An arginine on a helix was the most distinctive residue of this site on the DUF6900 domain-containing protein from Alphaproteobacteria. The binder, an antibody Fv, met it with both its heavy and light chains.

Target sequence: MQLTPGDDAMPDKTTPAKGPSEALLLEIATRHFHSIETLETQNSDRLDFHDVAVWAIRAALEAAYAAGHAAATKR

Starting binder: VH: QVQLQQWGAGLLKPSETLSLTCAVYGGSLSGSYWSWIRQPPGKGLEWIGEINSGRQTNYNPSLKSRVTMSVDTSKNQFSLKVSSVTAADTAVYFCARFPLFIGALEVWGKGTTVTVSS VL: QSVLTQPPSASGTPGQRVSISCSGSSSNIGKTLVWWYQQLPGTAPKLLIFLNDERPSGVPDRFSGSKSGTSASLAISGLRSEDEADYYCAAFDPRLRADVFGTGTKVTVL

This is the structural model for those sequences.
Amino acid sequence: MQLTPGDDAMPDKTTPAKGPSEALLLEIATRHFHSIETLETQNSDRLDFHDVAVWAIRAALEAAYAAGHAAATKR
Amino acid sequence: QVQLQQWGAGLLKPSETLSLTCAVYGGSLSGSYWSWIRQPPGKGLEWIGEINSGRQTNYNPSLKSRVTMSVDTSKNQFSLKVSSVTAADTAVYFCARFPLFIGALEVWGKGTTVTVSS
Amino acid sequence: QSVLTQPPSASGTPGQRVSISCSGSSSNIGKTLVWWYQQLPGTAPKLLIFLNDERPSGVPDRFSGSKSGTSASLAISGLRSEDEADYYCAAFDPRLRADVFGTGTKVTVL
């Protein structure tokens, strides 16, 4: 977890956190998971279920965390 | 503060393999994608590809058949090879940490001029 | 080859506002985020705008970005002589699994 005081001076308490944009989430997913082209259901198990490597999952989660931290510190 | 230093042979003959290396200082290869971008003389920027410390890659489709990237985690370096070069591969080549992942994310090497003689 | 289309040049006098368009497609700008780079002569590019409209630390607030549909725009207000440079937009294209740069715009300050 990279929520250290020096890098992630979080808003105090009442400032609503802005959720991640669909564009950001899609970009992270498509860069890290070769079989994924959309994060929306296509109403088919064959199209919605994907085998993915655990190291790709970790890299994608780290990317999303870093993006969220940067968005919070810009405010 | 992350800094990048890059090196490699700058003068090649047609059909040779271009080989460039980029060393990362002040940070780890983990958690980021590391990129190569090139710029032919007087022209715009062209993205070549990216690699992470797990060796996952994405390559520019127009170059994919000739491009190989690698990472050496023990030396904290990543590298580019472009096979079968021609005059069209003459460019300044930059290594970079591409800025998907904000904060202190954008870092570029100073560039390496590669000339392919005819 | 997929590219993002920019005007080749733009100009203004000091103090004016200059805007640079960046036209993409539904497969790139329409789906993902836009970045802008400034390249001074003889140097590596420098990030100006990320996530469509965010500025990195150290970039003055006279630079602003926006995105609508499949197009994006960079605006430089209060134009200064040091803004004379080449400017590139960029976006990830999930269909190609590749970053795509714009054709570049040379800004001239007169």
């Amino acid at each position: 977890m990279q929520l250290t005081p020096g890098d992630d001076a979080m808003p105090d308490k009442t400032t609503p956190a802005k959720g991640p944009s669909e564009a950001l989430l899609l970009e992270i997913a498509t860069r890290h998971f070769h079989s994924i082209e959309t994060l929306e259901t296509q109403n088919s198990d064959r199209l919605d279920f994907h085998d993915v490597a655990v190291w790709a999952i970790r890299a994608a989660l780290e990317a999303a965390y870093a993006a969220g931290h940067a968005a919070a510190t810009k405010r | 503060q992350v800094q990048l230093q890059q090196w490699g042979a700058g003068l090649l003959k047609p059909s040779e393999t271009l080989s460039l290396t980029c060393a990362v200082y002040g940070g780890s290869l983990s958690g980021s994608y590391w990129s190569w971008i090139r710029q032919p003389p007087g022209k715009g920027l062209e993205w070549i590809g990216e690699i992470n410390s797990g060796r996952q890659t994405n390559y520019n489709p127009s170059l994919k058949s000739r491009v190989t990237m690698s990472v050496d985690t023990s030396k904290n370096q990543f590298s580019l090879k472009v096979s079968s070069v021609t005059a069209a591969d003459t460019a300044v080549y930059f290594c970079a940490r591409f800025p998907l992942f904000i904060g202190a994310l954008e870092v570029w090497g100073k560039g390496t001029t590669v000339t392919v003689s005819s | 080859q997929s590219v993002l289309t920019q005007p080749p040049s733009a100009s203004g006098t000091p103090g004016q506002r200059v805007s640079i368009s960046c036209s993409g497609s539904s497969s790139n700008i329409g789906k993902t985020l836009v970045w802008w780079y400034q390249q001074l002569p003889g140097t590596a590019p420098k990030l100006l705008i990320f996530l469509n409209d965010e500025r990195p630390s150290g970039v003055p607030d006279r630079f602003s970005g926006s995105k609508s549909g499949t197009s994006a725009s960079l605006a430089i207000s209060g134009l200064r002589s040091e803004d004379e440079a080449d400017y590139y937009c960029a976006a990830f294209d999930p269909r190609l699994r590749a970053d795509v740069f714009g054709t570049g715009t040379k800004v001239t300050v007169l």

All structures and outcomes here were computed predictions rather than measurements. Binder residues carry H: or L: for their chain, target residues have no prefix, and numbering is sequential along each chain. Each variant was made from and compared with the template, the best design up to that point.

Here is what H:Leu100Thr with L:Phe92Glu did to the binder: it sharply lowered predicted affinity. H:Leu100 had rested against Arg31, and L:Phe92 against Glu27, Thr30 and Arg31. The variant could not be placed reliably, but trading an aromatic ring for a negative charge beside Glu27 may have been costly.

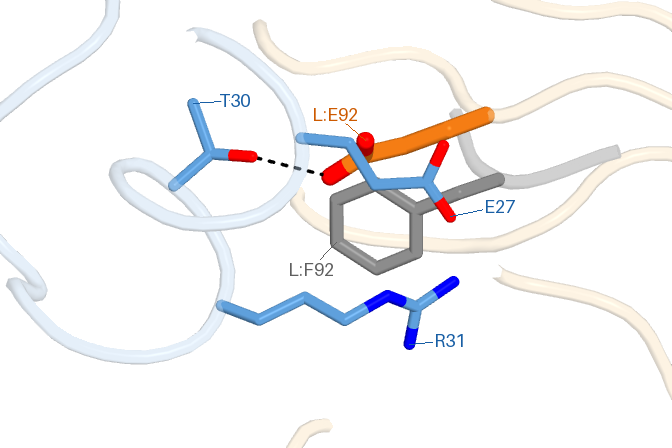
L:Phe92Glu beside Glu27, Thr30 and Arg31, with the old side chain gray, the new one orange and the target's residues blue. In every panel, a dashed line is a polar contact in that particular model; some don't hold up in repeat predictions, and the text doesn't count them.

The L:Phe92Trp and L:Asp99Gly variant brought no predicted gain or loss, and the template stayed. Tryptophan kept the packing on Glu27 and Arg31 and hydrogen-bonded to Thr30. Glycine gave up a salt bridge to Arg31 but removed a negative charge near Glu27, effects that may have cancelled.

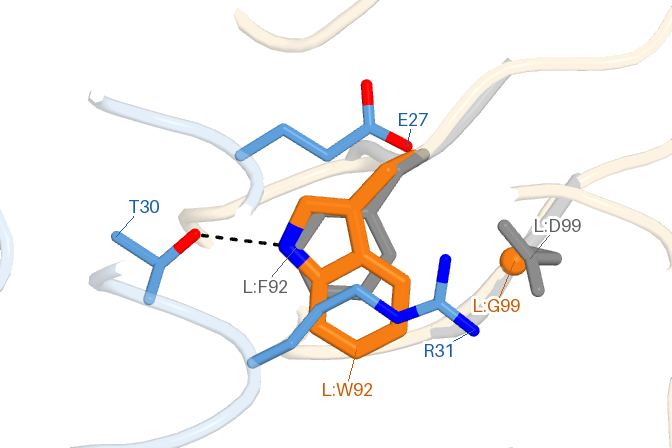
L:Phe92Trp and L:Asp99Gly with Glu27, Thr30 and Arg31.

The modelled interface after H:Phe101Ala and L:Asp99Ser was plausibly as stable as before, and neither swap was kept. Alanine lost the ring's contact with Ile28, while serine replaced the Arg31 salt bridge with a hydrogen bond, holding the arginine without repelling Glu27.

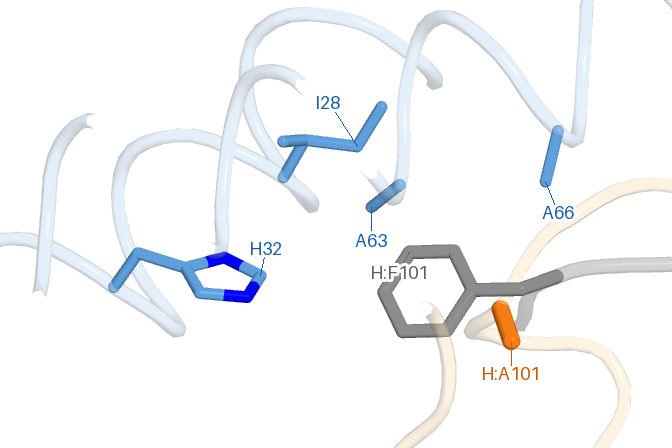
H:Phe101Ala with Ile28, His32, Ala63 and Ala66.

When introduced together, H:Phe98Met and L:Pro94Ser greatly impaired predicted binding. L:Pro94 had lain against Thr30, whereas H:Phe98 had no consistent target contact. No dependable structure emerged, though the ring and the rigid proline may both have supported their loops.

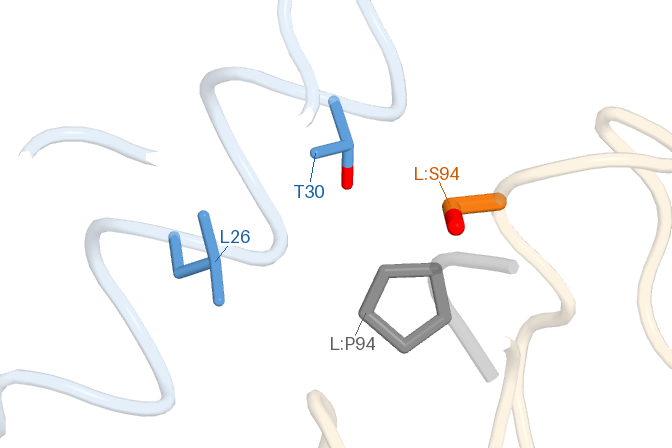
L:Pro94Ser near Leu26 and Thr30.

The H:Tyr33Trp and H:Leu100Asp variant, set against the template, was a stronger predicted binder and replaced it. In CDR-H1, tyrosine had touched His32 and hydrogen-bonded to the Arg31 backbone; tryptophan covered both residues and hydrogen-bonded to His32. Aspartate lost leucine's contact with Arg31. The broader ring offered a plausible explanation, but the swaps were not tested apart.

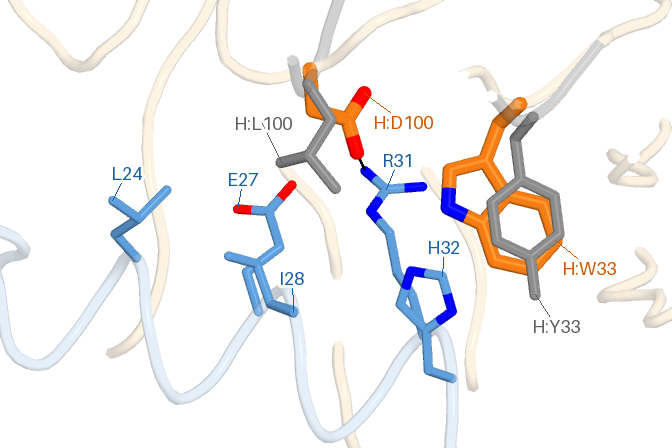
H:Tyr33Trp and H:Leu100Asp with Leu24, Glu27, Ile28, Arg31 and His32.

What H:Asp100Leu and L:Glu54Gln did was lower the predicted affinity. Leucine regained its Arg31 contact, but the neutral glutamine in CDR-L2 lost a salt bridge to Lys74, and H:Ile102 came off Ala70. Those losses may have outweighed the restored packing.

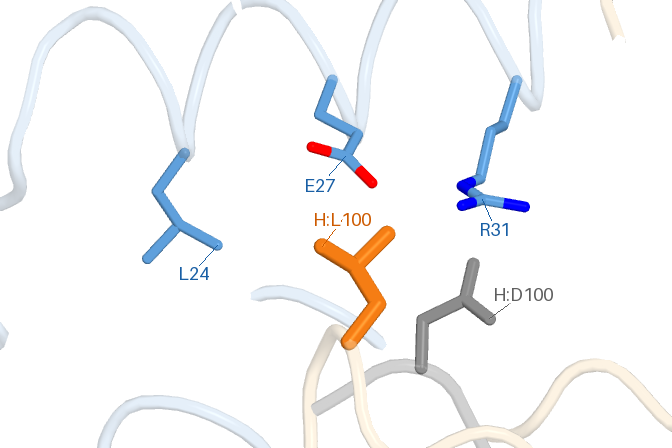
H:Asp100Leu near Leu24, Glu27 and Arg31.

The H:Thr57His and L:Glu54Tyr variant was dropped, with far worse predicted binding. Histidine preserved the hydrogen bond from its backbone to His34, while tyrosine only grazed Lys74. Losing that salt bridge again suggested it mattered, although either bulkier side chain could have added a penalty.

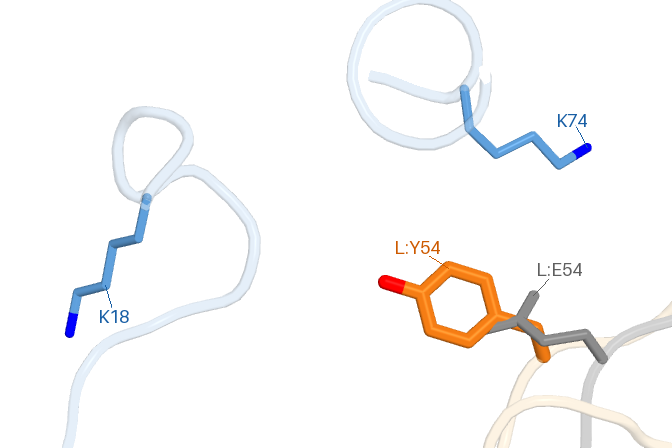
L:Glu54Tyr with Lys18 and Lys74.

After H:Ile102Glu and L:Lys31Arg, the modelled interface was plausibly more stable, and this became the template. Glutamate lay against Ala66 and Ala70 as isoleucine had. Arginine kept the Leu26 contact and added a hydrogen bond to the Glu37 backbone, a natural partner for its guanidinium group. H:Pro99 also settled against the target's Arg31. Either swap could have contributed.

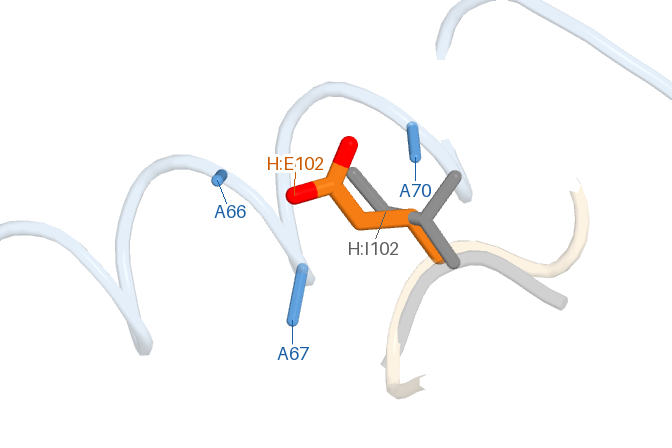
H:Ile102Glu beside Ala66, Ala67 and Ala70.

Introduced into CDR-H3, H:Gly103Thr and H:Glu106Asp improved predicted binding and were carried forward. Threonine reached Leu24, perhaps filling space that glycine had left empty, while neither acid at H:106 held the target. The loop's contacts also shifted: H:Phe98 met Arg31 as H:Pro99 left it, H:Asp100 met Ala63, and H:Phe101 moved from Leu24 and Glu27 to Ala66.

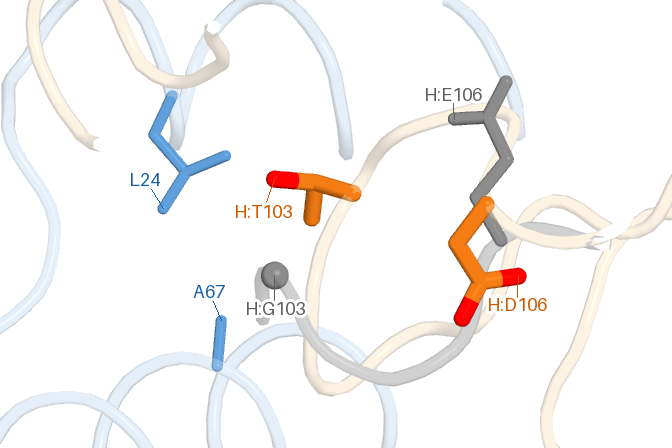
H:Gly103Thr and H:Glu106Asp with Leu24 and Ala67, the old binder laid onto the new pose.

Compared with that template, the H:Trp33Leu and L:Arg97Ser variant was a far weaker predicted binder. Leucine lost His32 and scarcely reached Arg31, and serine lost arginine's hydrogen bonds to the Thr30 and Phe33 backbone. H:Gln56 also released the His32 backbone. New contacts elsewhere, with Trp55 and His34, apparently did not compensate.

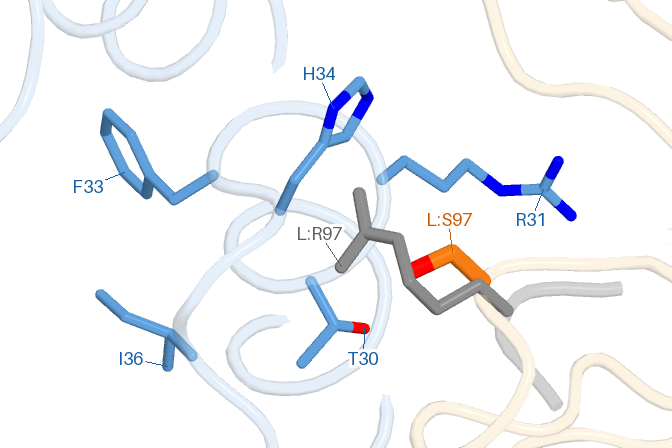
L:Arg97Ser with Thr30, Arg31, Phe33, His34 and Ile36.

The effect of H:Phe98Thr with H:Asp100Leu was a steep fall in predicted affinity. The short threonine only brushed Arg31, where the ring had packed, and leucine did not keep aspartate's Ala63 contact. H:Thr103 also left Leu24. Despite gains at His32 and Ala67, CDR-H3 seemed less well seated.

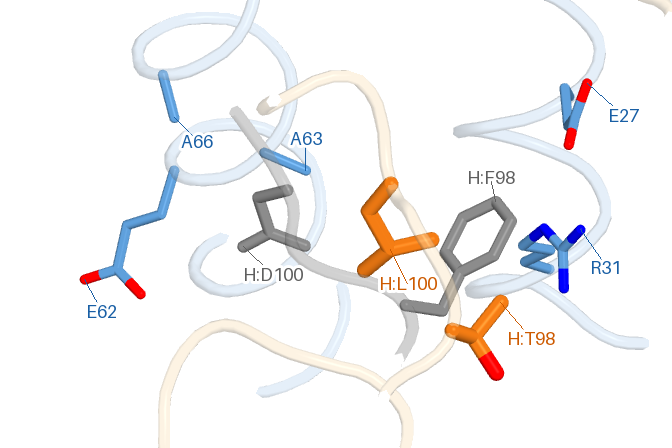
H:Phe98Thr and H:Asp100Leu with Glu27, Arg31, Glu62, Ala63 and Ala66.

The H:Gln56Ile and H:Asp100Val variant was discarded, being predicted to bind far worse. Isoleucine touched His32 and Ala56, but its nonpolar side chain could not make glutamine's hydrogen bond to the His32 backbone. Valine still met Ala63. With packing preserved, the lost polar groups were a likely cause.

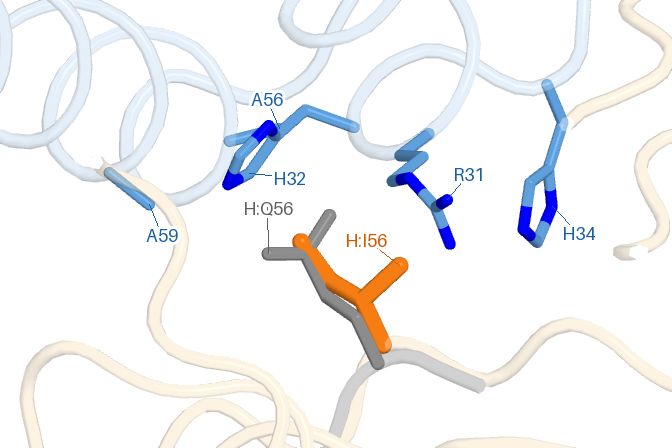
H:Gln56Ile among Arg31, His32, His34, Ala56 and Ala59.

The interface after H:Trp33Asn and L:Pro94Gln was predicted to be much less stable. Tryptophan had covered Arg31 and His32, and proline Leu26 and Thr30. The variant's placement was uncertain, but flexible polar side chains were probably poor substitutes for those rings.

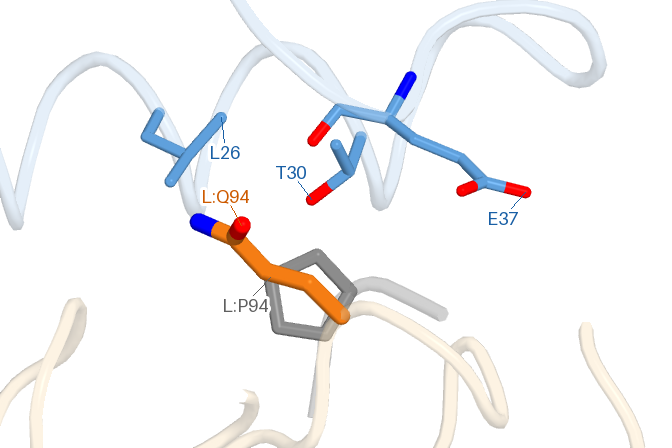
L:Pro94Gln with Leu26, Thr30 and Glu37, the variant laid onto the template's pose.

Once in the binder, L:Leu33Phe and L:Asp99Pro severely impaired predicted binding. Phenylalanine touched Ala23 and Leu24 as leucine had, while proline removed the Arg31 salt bridge and may have strained CDR-L3. Among other shifts, H:Thr103 lost Leu24 and H:Gln56 lost Ala56.

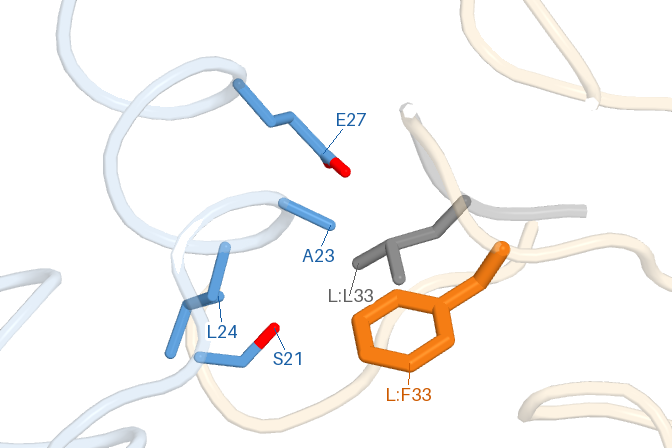
L:Leu33Phe beside Ser21, Ala23, Leu24 and Glu27.

The L:Arg95Lys and L:Arg97Thr variant was a roughly equivalent predicted binder to the template, which stayed. Lysine, like arginine, only skimmed Glu37. Threonine lost the hydrogen bonds to the Thr30 and Phe33 backbone, while H:Asn58 gained one to His34. This tolerance hinted that H:Trp33Leu had been the costlier partner of L:Arg97Ser.

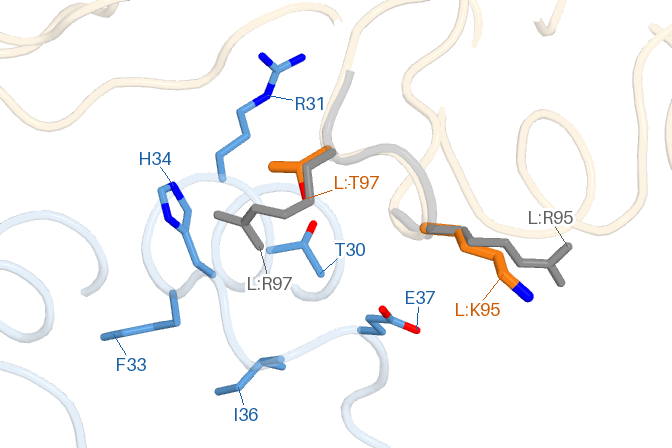
L:Arg95Lys and L:Arg97Thr with Thr30, Arg31, Phe33, His34 and Glu37.

Here is what H:Asp100Lys and H:Phe101Pro did: they greatly reduced predicted affinity. Both kept their predecessors' contacts, with Ala63 and Ala66 respectively, and added others, yet H:Thr103 lost Leu24. Contacts alone hardly explained the size of the drop; the reversed charge or proline's constrained backbone may have contributed.

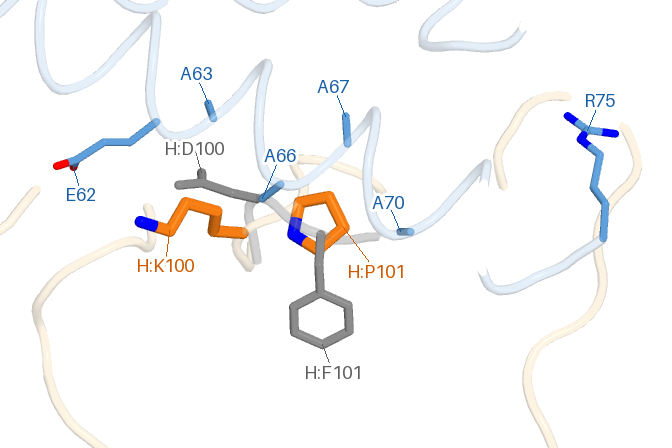
H:Asp100Lys and H:Phe101Pro with Glu62, Ala63, Ala66, Ala67 and Ala70.

The L:Leu33Phe and L:Asp99Phe variant was set aside, with much poorer predicted binding. L:Phe33 retained Ala23 and Leu24, but L:Phe99 offered nothing in place of the Arg31 salt bridge, and H:Thr103 again left Leu24. Since glycine and serine had been tolerated at L:99 in the starting design, bulk at either position seemed a likelier cause than the lost charge.

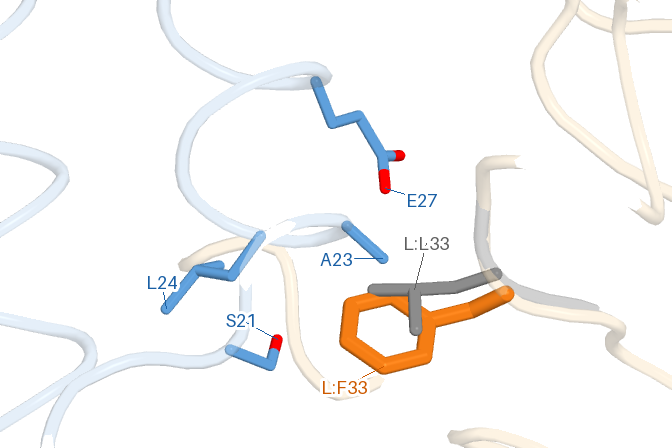
L:Leu33Phe with Ser21, Ala23, Leu24 and Glu27.

With L:Arg31Lys and L:Leu51Asp, the modelled interface was about as stable as before, and the template stood. Lysine kept Leu26 but lost the Glu37 backbone bond, and aspartate gave up a marginal Leu24 contact. The Glu37 bond therefore looked dispensable here.

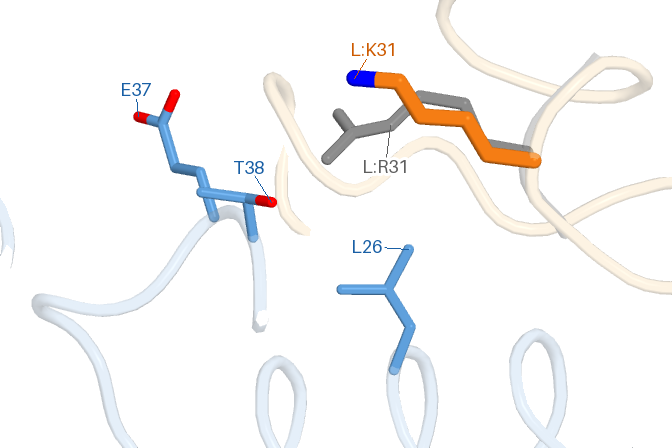
L:Arg31Lys near Leu26, Glu37 and Thr38.

The best design overall carried H:Tyr33Trp, H:Leu100Asp, H:Ile102Glu, H:Gly103Thr, H:Glu106Asp and L:Lys31Arg, and was predicted to bind far better than the start, with a confidently modelled interface.

Final binder: VH: QVQLQQWGAGLLKPSETLSLTCAVYGGSLSGSWWSWIRQPPGKGLEWIGEINSGRQTNYNPSLKSRVTMSVDTSKNQFSLKVSSVTAADTAVYFCARFPDFETALDVWGKGTTVTVSS VL: QSVLTQPPSASGTPGQRVSISCSGSSSNIGRTLVWWYQQLPGTAPKLLIFLNDERPSGVPDRFSGSKSGTSASLAISGLRSEDEADYYCAAFDPRLRADVFGTGTKVTVL

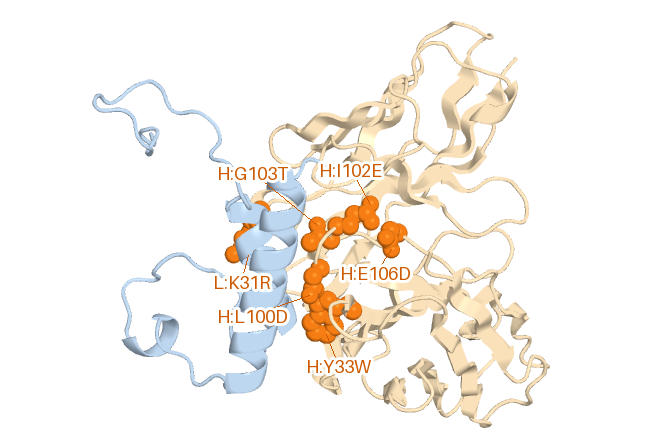
The whole final complex, with the target pale blue, the binder pale orange and the side chains that differ from the start as orange spheres.

The predictions favored surrounding the target's Arg31 with aromatic rings at H:33, H:98 and L:92, with tryptophan at H:33 also covering His32. H:Glu50 and L:Asp99 supplied countercharges, though small residues at L:99 were tolerated. Polar H:Gln56 and H:Asn58 held the neighbouring backbone, while compact L:Leu33, L:Pro94 and H:Thr103 fitted the helix from Ala23 to Thr30. The favored designs also kept aspartate at H:100 and glutamate at L:54, whereas L:31, L:95 and L:97 appeared more forgiving.

Because swaps came in pairs, each preference remained an inference. The predictions argued against shrinking the rings around Arg31, placing an acid at L:92 beside Glu27, making H:56 or H:100 hydrophobic, replacing L:Pro94, adding bulk at L:33 and L:99, or putting new prolines into the CDR3 loops.